The target is a TRASH domain-containing protein from Lachnospiraceae, possibly just one domain of it: MKEAHCKHCGKRIYNDEIALNIKIFGKQVGYIRCYDCLSEFLGCKSDKLRKTSLFYKNTGCSIFQVKYTYEGEPNE

The starting binder is a nanobody (VHH) of 113 residues: EVQLVESGGGVVQPGGSLRLSCVASRIISTLDAMAWYRQTPGNQRDWLATIGTKGRTLYADSVKGRFTVSRDNAKNTVYLQMNSLRPEDTALYYCRDILDDYWGQGTLVTVSS

Predicted complex (target, then binder):
Amino acid sequence: MKEAHCKHCGKRIYNDEIALNIKIFGKQVGYIRCYDCLSEFLGCKSDKLRKTSLFYKNTGCSIFQVKYTYEGEPNE
Amino acid sequence: EVQLVESGGGVVQPGGSLRLSCVASRIISTLDAMAWYRQTPGNQRDWLATIGTKGRTLYADSVKGRFTVSRDNAKNTVYLQMNSLRPEDTALYYCRDILDDYWGQGTLVTVSS
């Protein structure tokens, strides 16, 4: 399983970020953004996106139950 | 809390145009990031376009160049301008407040000769 990176800024991203992009844009989204870049694009705070992801995850949204990328230690 | 109502659907010939509106009520401030989706019978809702609070836009490949999303924050309204319509654009069209996951009831667009 490979690391994933934001297409806009290049920083490491994790499963919940990828899931949120898919939830908003669908599986055909070709441009996954991290929370910081996505929040700037949408015009909201990144904390709002993290809370939105948590809401979907906690209510059982299947998109947020999939493993998309390696979730190792930060800065690996 | 937020209530979304779509309007502007109807019957149009192939090659024609329609402008859909999505009006939000029970909102205290500016609309959040909004998106348009459509659904045909027996299928999932397909994402079409997203517009951020500052007007940045993104489109699905299937509608890029034909559809334009816009917003009027003073009216708490988001629009979807649909040009060069095709029979496969026939669907129920929904707007969505994507951050709080509110949906409208949809407006029907039929493209047929």
């Amino acid at each position: 399983m490979k690391e994933a990176h934001c297409k806009h800024c290049g920083k490491r991203i994790y499963n919940d970020e990828i899931a949120l992009n898919i939830k908003i844009f669908g599986k055909q989204v070709g441009y996954i953004r991290c929370y910081d870049c996505l929040s700037e694009f949408l015009g909201c705070k990144s904390d709002k996106l993290r809370k939105t992801s948590l809401f979907y995850k906690n209510t059982g949204c299947s998109i947020f139950q999939v493993k998309y990328t390696y979730e190792g230690e930060p800065n690996e | 809390e937020v209530q979304l109502v779509e309007s502007g659907g109807g019957v149009v010939q192939p090659g024609g145009s329609l402008r859909l509106s999505c009006v939000a009520s029970r909102i205290i401030s500016t609309l959040d990031a909004m998106a348009w989706y459509r659904q045909t019978p027996g299928n999932q809702r397909d994402w079409l376009a997203t517009i951020g609070t500052k007007g940045r836009t993104l489109y699905a490949d299937s509608v890029k160049g034909r559809f334009t999303v816009s917003r009027d924050n003073a009216k708490n309204t988001v629009y979807l301008q649909m040009n060069s319509l095709r029979p496969e654009d026939t669907a129920l069209y929904y707007c969505r407040d994507i951050l709080d996951d509110y949906w409208g009831q949809g407006t029907l667009v039929t493209v047929s000769s």

The site is largely helical. The target offers hydrophobic and aromatic side chains (I24, F25, F41, L42, L49, F55, Y56), charged ones (K23, E40, K48), and a loop carrying G43 and C44. Numbering is sequential along each chain rather than by an antibody scheme, and every substitution is in the binder. All structures and binding changes here are computed predictions, not measurements.

## Variant 1

Q: Binder A33 rests against target L42, and binder I98 against target I24 and L42. What does A33I + I98V do?

A: The modelled interface deteriorates sharply. I33 reaches target L42 and C44, V98 keeps only I24, and binder T53 loosens its hold on L42 and G43. The bulkier I33 may displace CDR2, though neither substitution is tested alone.

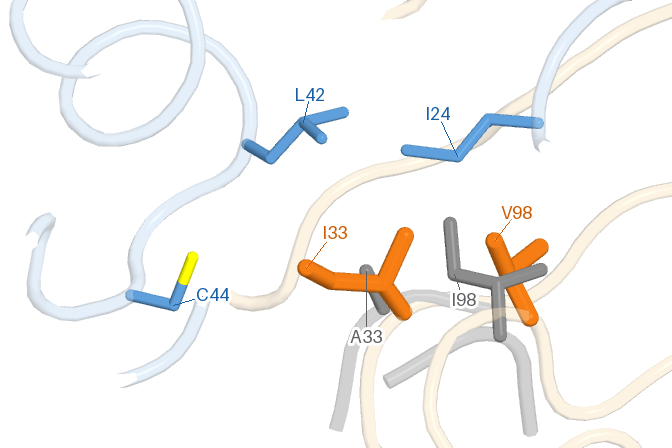
A33I + I98V near target I24, L42 and C44, with old side chains gray, new ones orange and target residues blue. In every panel, a dashed line is a polar contact in that particular model; the text follows the consensus of the predictions, so the two can differ.

## Variant 2

Q: Binder R96 hydrogen-bonds to target Y56 and the K23 backbone, close to that lysine's positive charge. What if it changes along with A33, beside target L42, in A33S + R96N?

A: This is predicted to be very damaging. No reliable pose emerges, so contacts cannot tell us why.

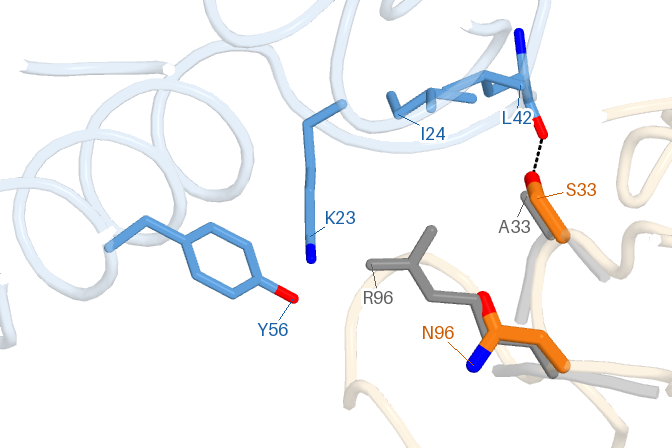
A33S + R96N with target K23, I24, L42 and Y56.

## Variant 3

Q: Binder T53 hydrogen-bonds to the backbone of target L42 and G43, and A33 touches L42. How does A33L + T53S fare?

A: Predicted affinity decreases steeply, and the binder's placement becomes uncertain. Leucine may be too large for position 33, but that is only an inference.

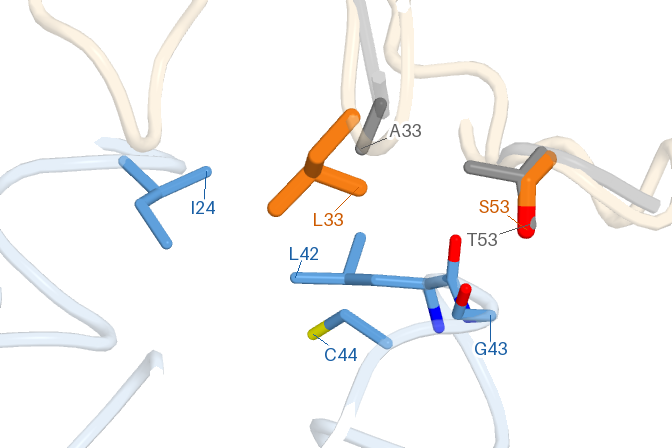
A33L + T53S, overlaid on the earlier pose, with target L42, G43 and C44.

## Variant 4

Q: Binder L58 lies against target F25 and F41, while R96 bonds to target K23 and Y56. What follows from L58I + R96G?

A: The variant is predicted to bind worse. I58 keeps F25 but loses F41, and G96 makes no lasting contact. Branching nearer the backbone may leave isoleucine poorly shaped to span both rings.

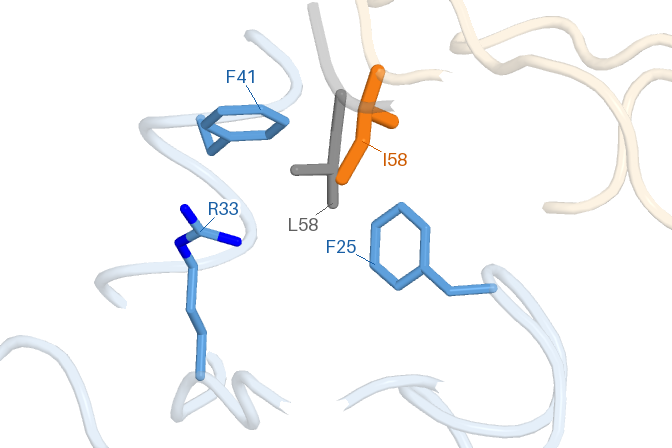
L58I with target F25, R33 and F41.

## Variant 5

Q: In CDR3, L99 touches target C44 and K48 and hydrogen-bonds through its backbone to T52, while D100 forms a salt bridge with K48. What about L99I + D100P?

A: It is expected to reduce affinity greatly, and no dependable pose is found. Proline removes the negative charge and restricts the backbone, either of which could unsettle the loop.

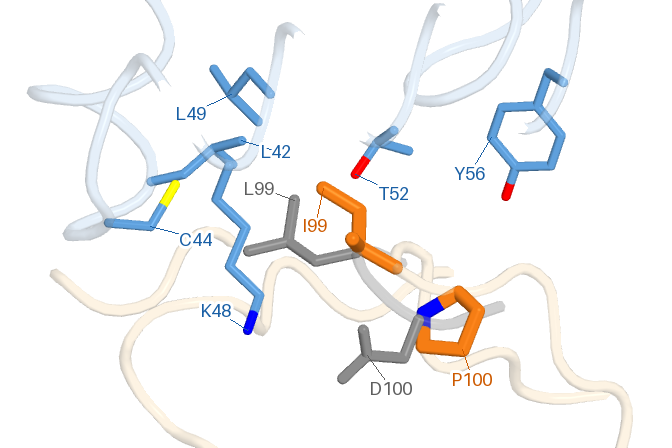
L99I + D100P with target C44, K48, L49 and T52.

## Variant 6

Q: Binder T50 sits against target F25, and R96 near target K23 and Y56. What happens with T50K + R96K?

A: The variant is predicted to bind far worse, with no trustworthy pose. A long, charged side chain at position 50 plausibly suits its aromatic surroundings poorly.

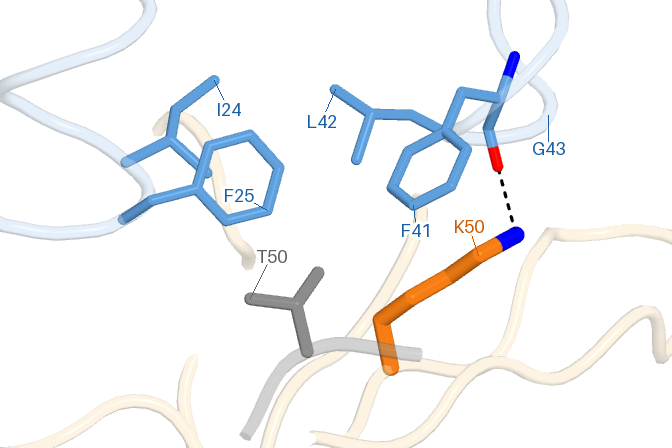
T50K with target I24, F25, F41 and L42.

## Variant 7

Q: Binder L58 covers target F25 and F41, and I98 meets target I24 and L42. What does L58M + I98V bring?

A: Predicted affinity increases, making this the running best. Both new residues keep those partners. Binder D32 gains a salt bridge with target K48, while D101 loses its hydrogen bond to target Y56. Flexible methionine may settle better against the rings, but the credit belongs to the pair.

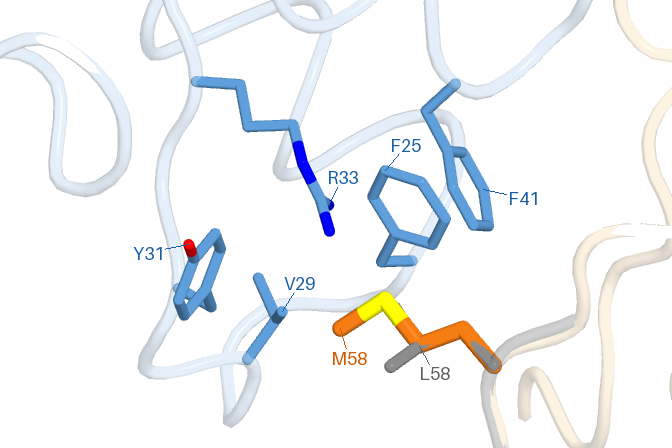
L58M with target F25, Y31, R33 and F41.

## Variant 8

Q: Binder T50 now touches target F25 and F41, and T53 bonds to the L42 and G43 backbone. What comes of replacing both hydroxyls, in T50I + T53I?

A: The pair is predicted to be tolerated, with little change, and is not carried forward. I50 adds contact with target L42, while I53 keeps only the backbone-to-backbone bond and its packing on G43. Extra hydrophobic contact may offset the lost hydrogen bonds.

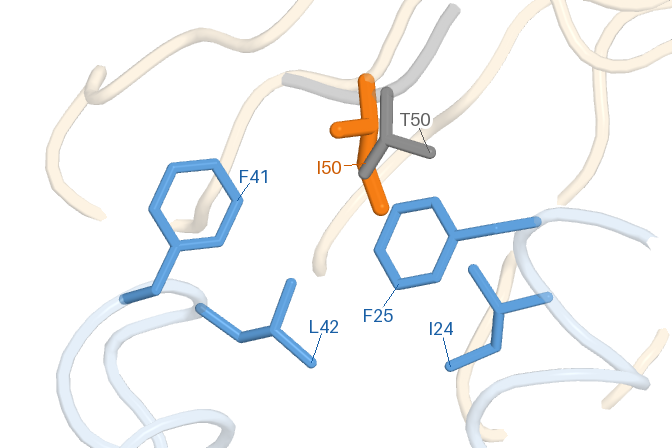
T50I with target I24, F25, F41 and L42.

## Variant 9

Q: Binder T53 both bonds to and leans on target G43, and R96 now merely lies near target K23. Where does T53S + R96N lead?

A: The modelled interface deteriorates greatly. S53 keeps the hydrogen bonds but not the packing, N96 has no steady partner, and binder Y37 loses its bond to target I24. The missing methyl group at 53 may contribute.

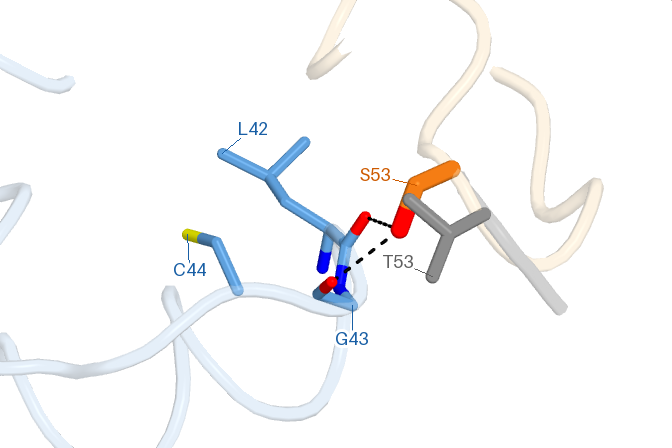
T53S with target L42, G43 and C44.

## Variant 10

Q: Binder K54 has no steady contact, and R96 sits by the like-charged target K23. What is the effect of K54R + R96A?

A: It is expected to enhance affinity and becomes the running best. R54 hydrogen-bonds to the target E40 backbone, and A96 makes no stable contact. Binder V98 shifts from target I24 and L42 to K23 and Y56, and D101 gains F55. The new bond and reduced repulsion may both help, although removing R96 brought no gain in the earlier pairs.

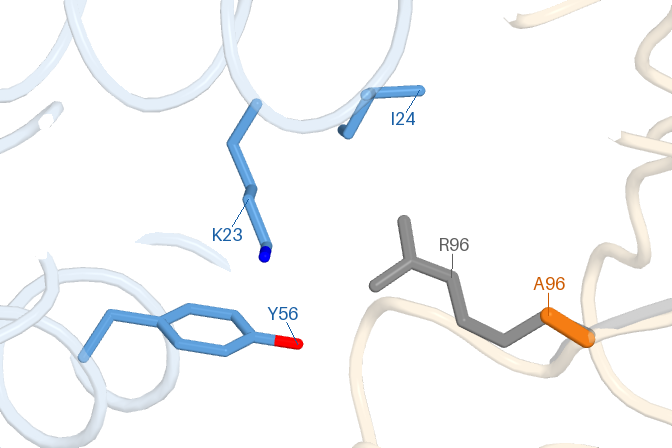
R96A with target K23, I24 and Y56.

## Variant 11

Q: Binder A33 touches target L42, while V98 touches K23 and bonds through its backbone to Y56. How does the more polar A33D + V98T do?

A: Predicted affinity decreases sharply. D33 still meets L42 and T98 adds I24, but binder T53 and R54 lose hydrogen bonds to the target backbone. A carboxylate against leucine is probably costly and may dislodge CDR2.

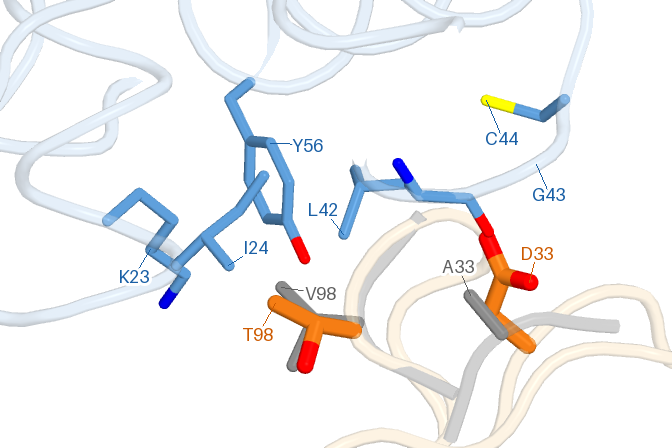
A33D + V98T with target K23, I24, L42 and Y56.

## Variant 12

Q: Binder G52 grazes target F41 and L42, and T57 just brushes F41. What does G52S + T57V change?

A: The variant is predicted to bind worse. S52 now packs against L42, and V57 has no consistent contact. The contacts offer no clear explanation, though position 52 may have little room.

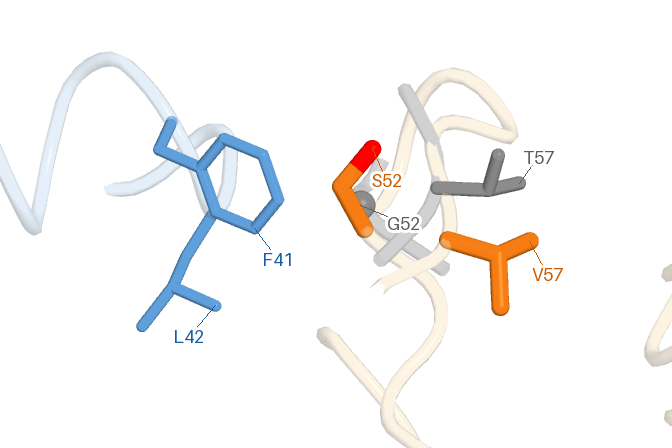
G52S + T57V with target F41 and L42.

## Variant 13

Q: Binder V98 contacts target K23 and Y56, while D101 lies on F55 and Y56 and hydrogen-bonds to the latter. What if each grows by a carbon, in V98I + D101E?

A: This is predicted to be highly damaging. I98 trades K23 for I24, and E101 loses both F55 and the hydrogen bond. The longer acid may overshoot its partner.

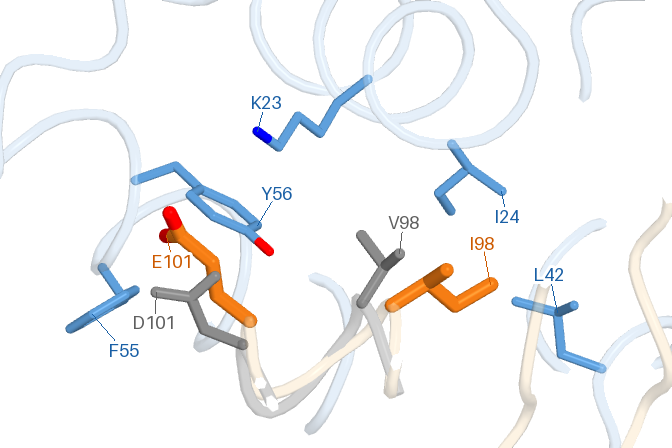
V98I + D101E with target K23, I24, F55 and Y56.

## Variant 14

Q: Binder R54 bonds to the target E40 backbone, and L99 nestles among target K48, L49 and T52. What results from R54S + L99R?

A: It is expected to reduce affinity severely, and the pose is unresolved. Serine is probably too short to reach E40, and arginine at 99 would bring positive charge near K48.

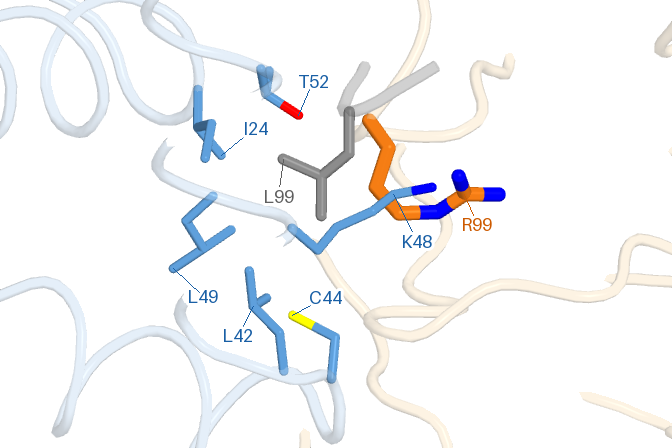
L99R, overlaid on the earlier pose, with target L42, K48, L49 and T52.

## Variant 15

Q: In CDR1, I28 has no steady contact and D32 only skims target K48. What do you expect of I28T + D32N?

A: The modelled interface improves, and this becomes the running best. Neither new residue holds on to the target. Binder V98 regains target I24, L99 exchanges K48 for L42, and binder R56 nears the like-charged target R33. The benefit seems indirect, and the contacts do not settle its cause.

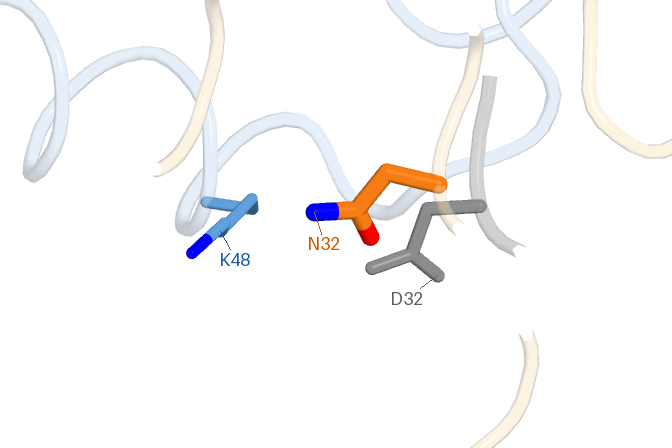
D32N with target K48.

## Variant 16

Q: Binder T50 touches target F25, and R54 now has both a hydrogen bond and a salt bridge to target E40. What does T50D + R54T do?

A: Predicted affinity decreases. D50 stays against F25, while T54 loses E40. Charge is placed beside an aromatic ring and removed from an ion pair, both plausible costs.

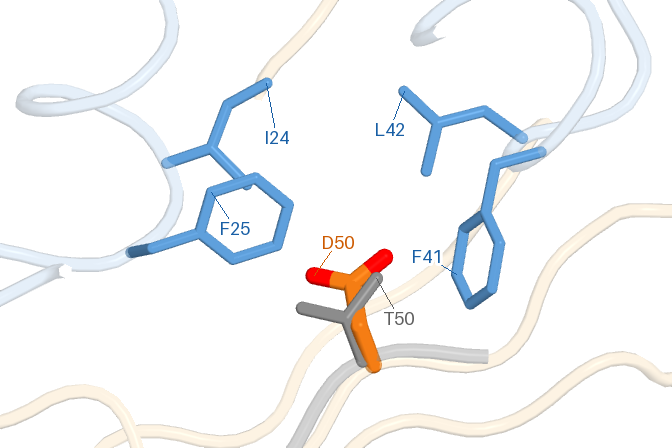
T50D with target I24, F25, F41 and L42.

## Variant 17

Q: Binder N32 has no regular partner, and G52 lightly touches target F41 and L42. How does N32S + G52L fare?

A: It is predicted to bind much worse. S32 grazes target L42, G43 and C44, and L52 presses on F41 and L42. However, binder A33 loses L42 and T53 loses hydrogen bonds, suggesting that leucine wedges the surfaces apart.

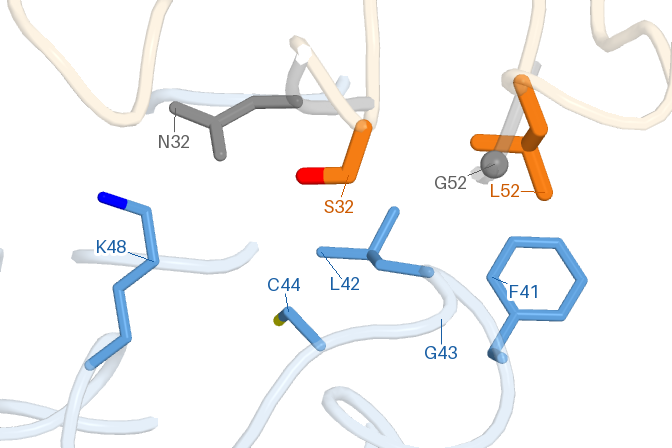
N32S + G52L with target F41, L42, G43 and C44.

## The design and its target

The overall best is variant 15, carrying I28T + D32N + K54R + L58M + R96A + I98V. It has a confidently modelled interface and is predicted to bind far better than the start.

Its sequence is: EVQLVESGGGVVQPGGSLRLSCVASRITSTLNAMAWYRQTPGNQRDWLATIGTRGRTMYADSVKGRFTVSRDNAKNTVYLQMNSLRPEDTALYYCADVLDDYWGQGTLVTVSS

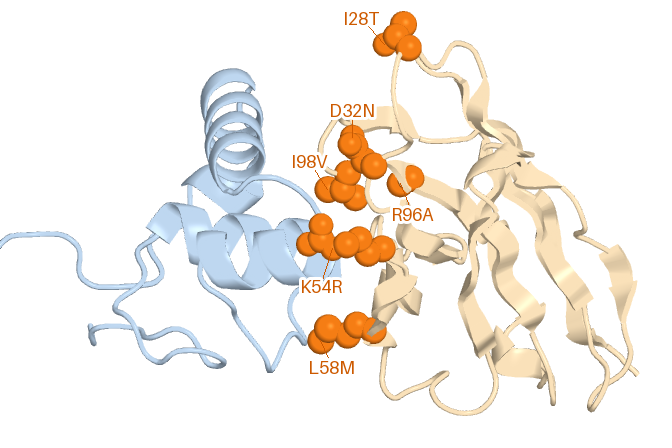
The final complex, with the target pale blue, the binder pale orange and side chains that differ from the start as orange spheres.

What does this target want? Since substitutions came in pairs, individual preferences remain inferences. The predictions favor uncharged cover for target I24, F25, F41 and L42, supplied by binder W47, a threonine or possibly isoleucine at 50, methionine at 58, valine at 98 and leucine at 99. They favor small residues next to L42, namely alanine at 33 and glycine at 52.

Around that core, the favored design hydrogen-bonds to the target backbone through binder Y37 and T53. It pairs binder R54 with target E40 and binder D100 with target K48, and sets the short D101 against target F55 and Y56. Alanine can replace the binder arginine near target K23, at least alongside K54R.

The predictions disfavor bulk at binder positions 33 and 52, charge at 33, 50 or 99, and proline at 100. An added contact is of little use if it costs CDR2 its hold on the target backbone.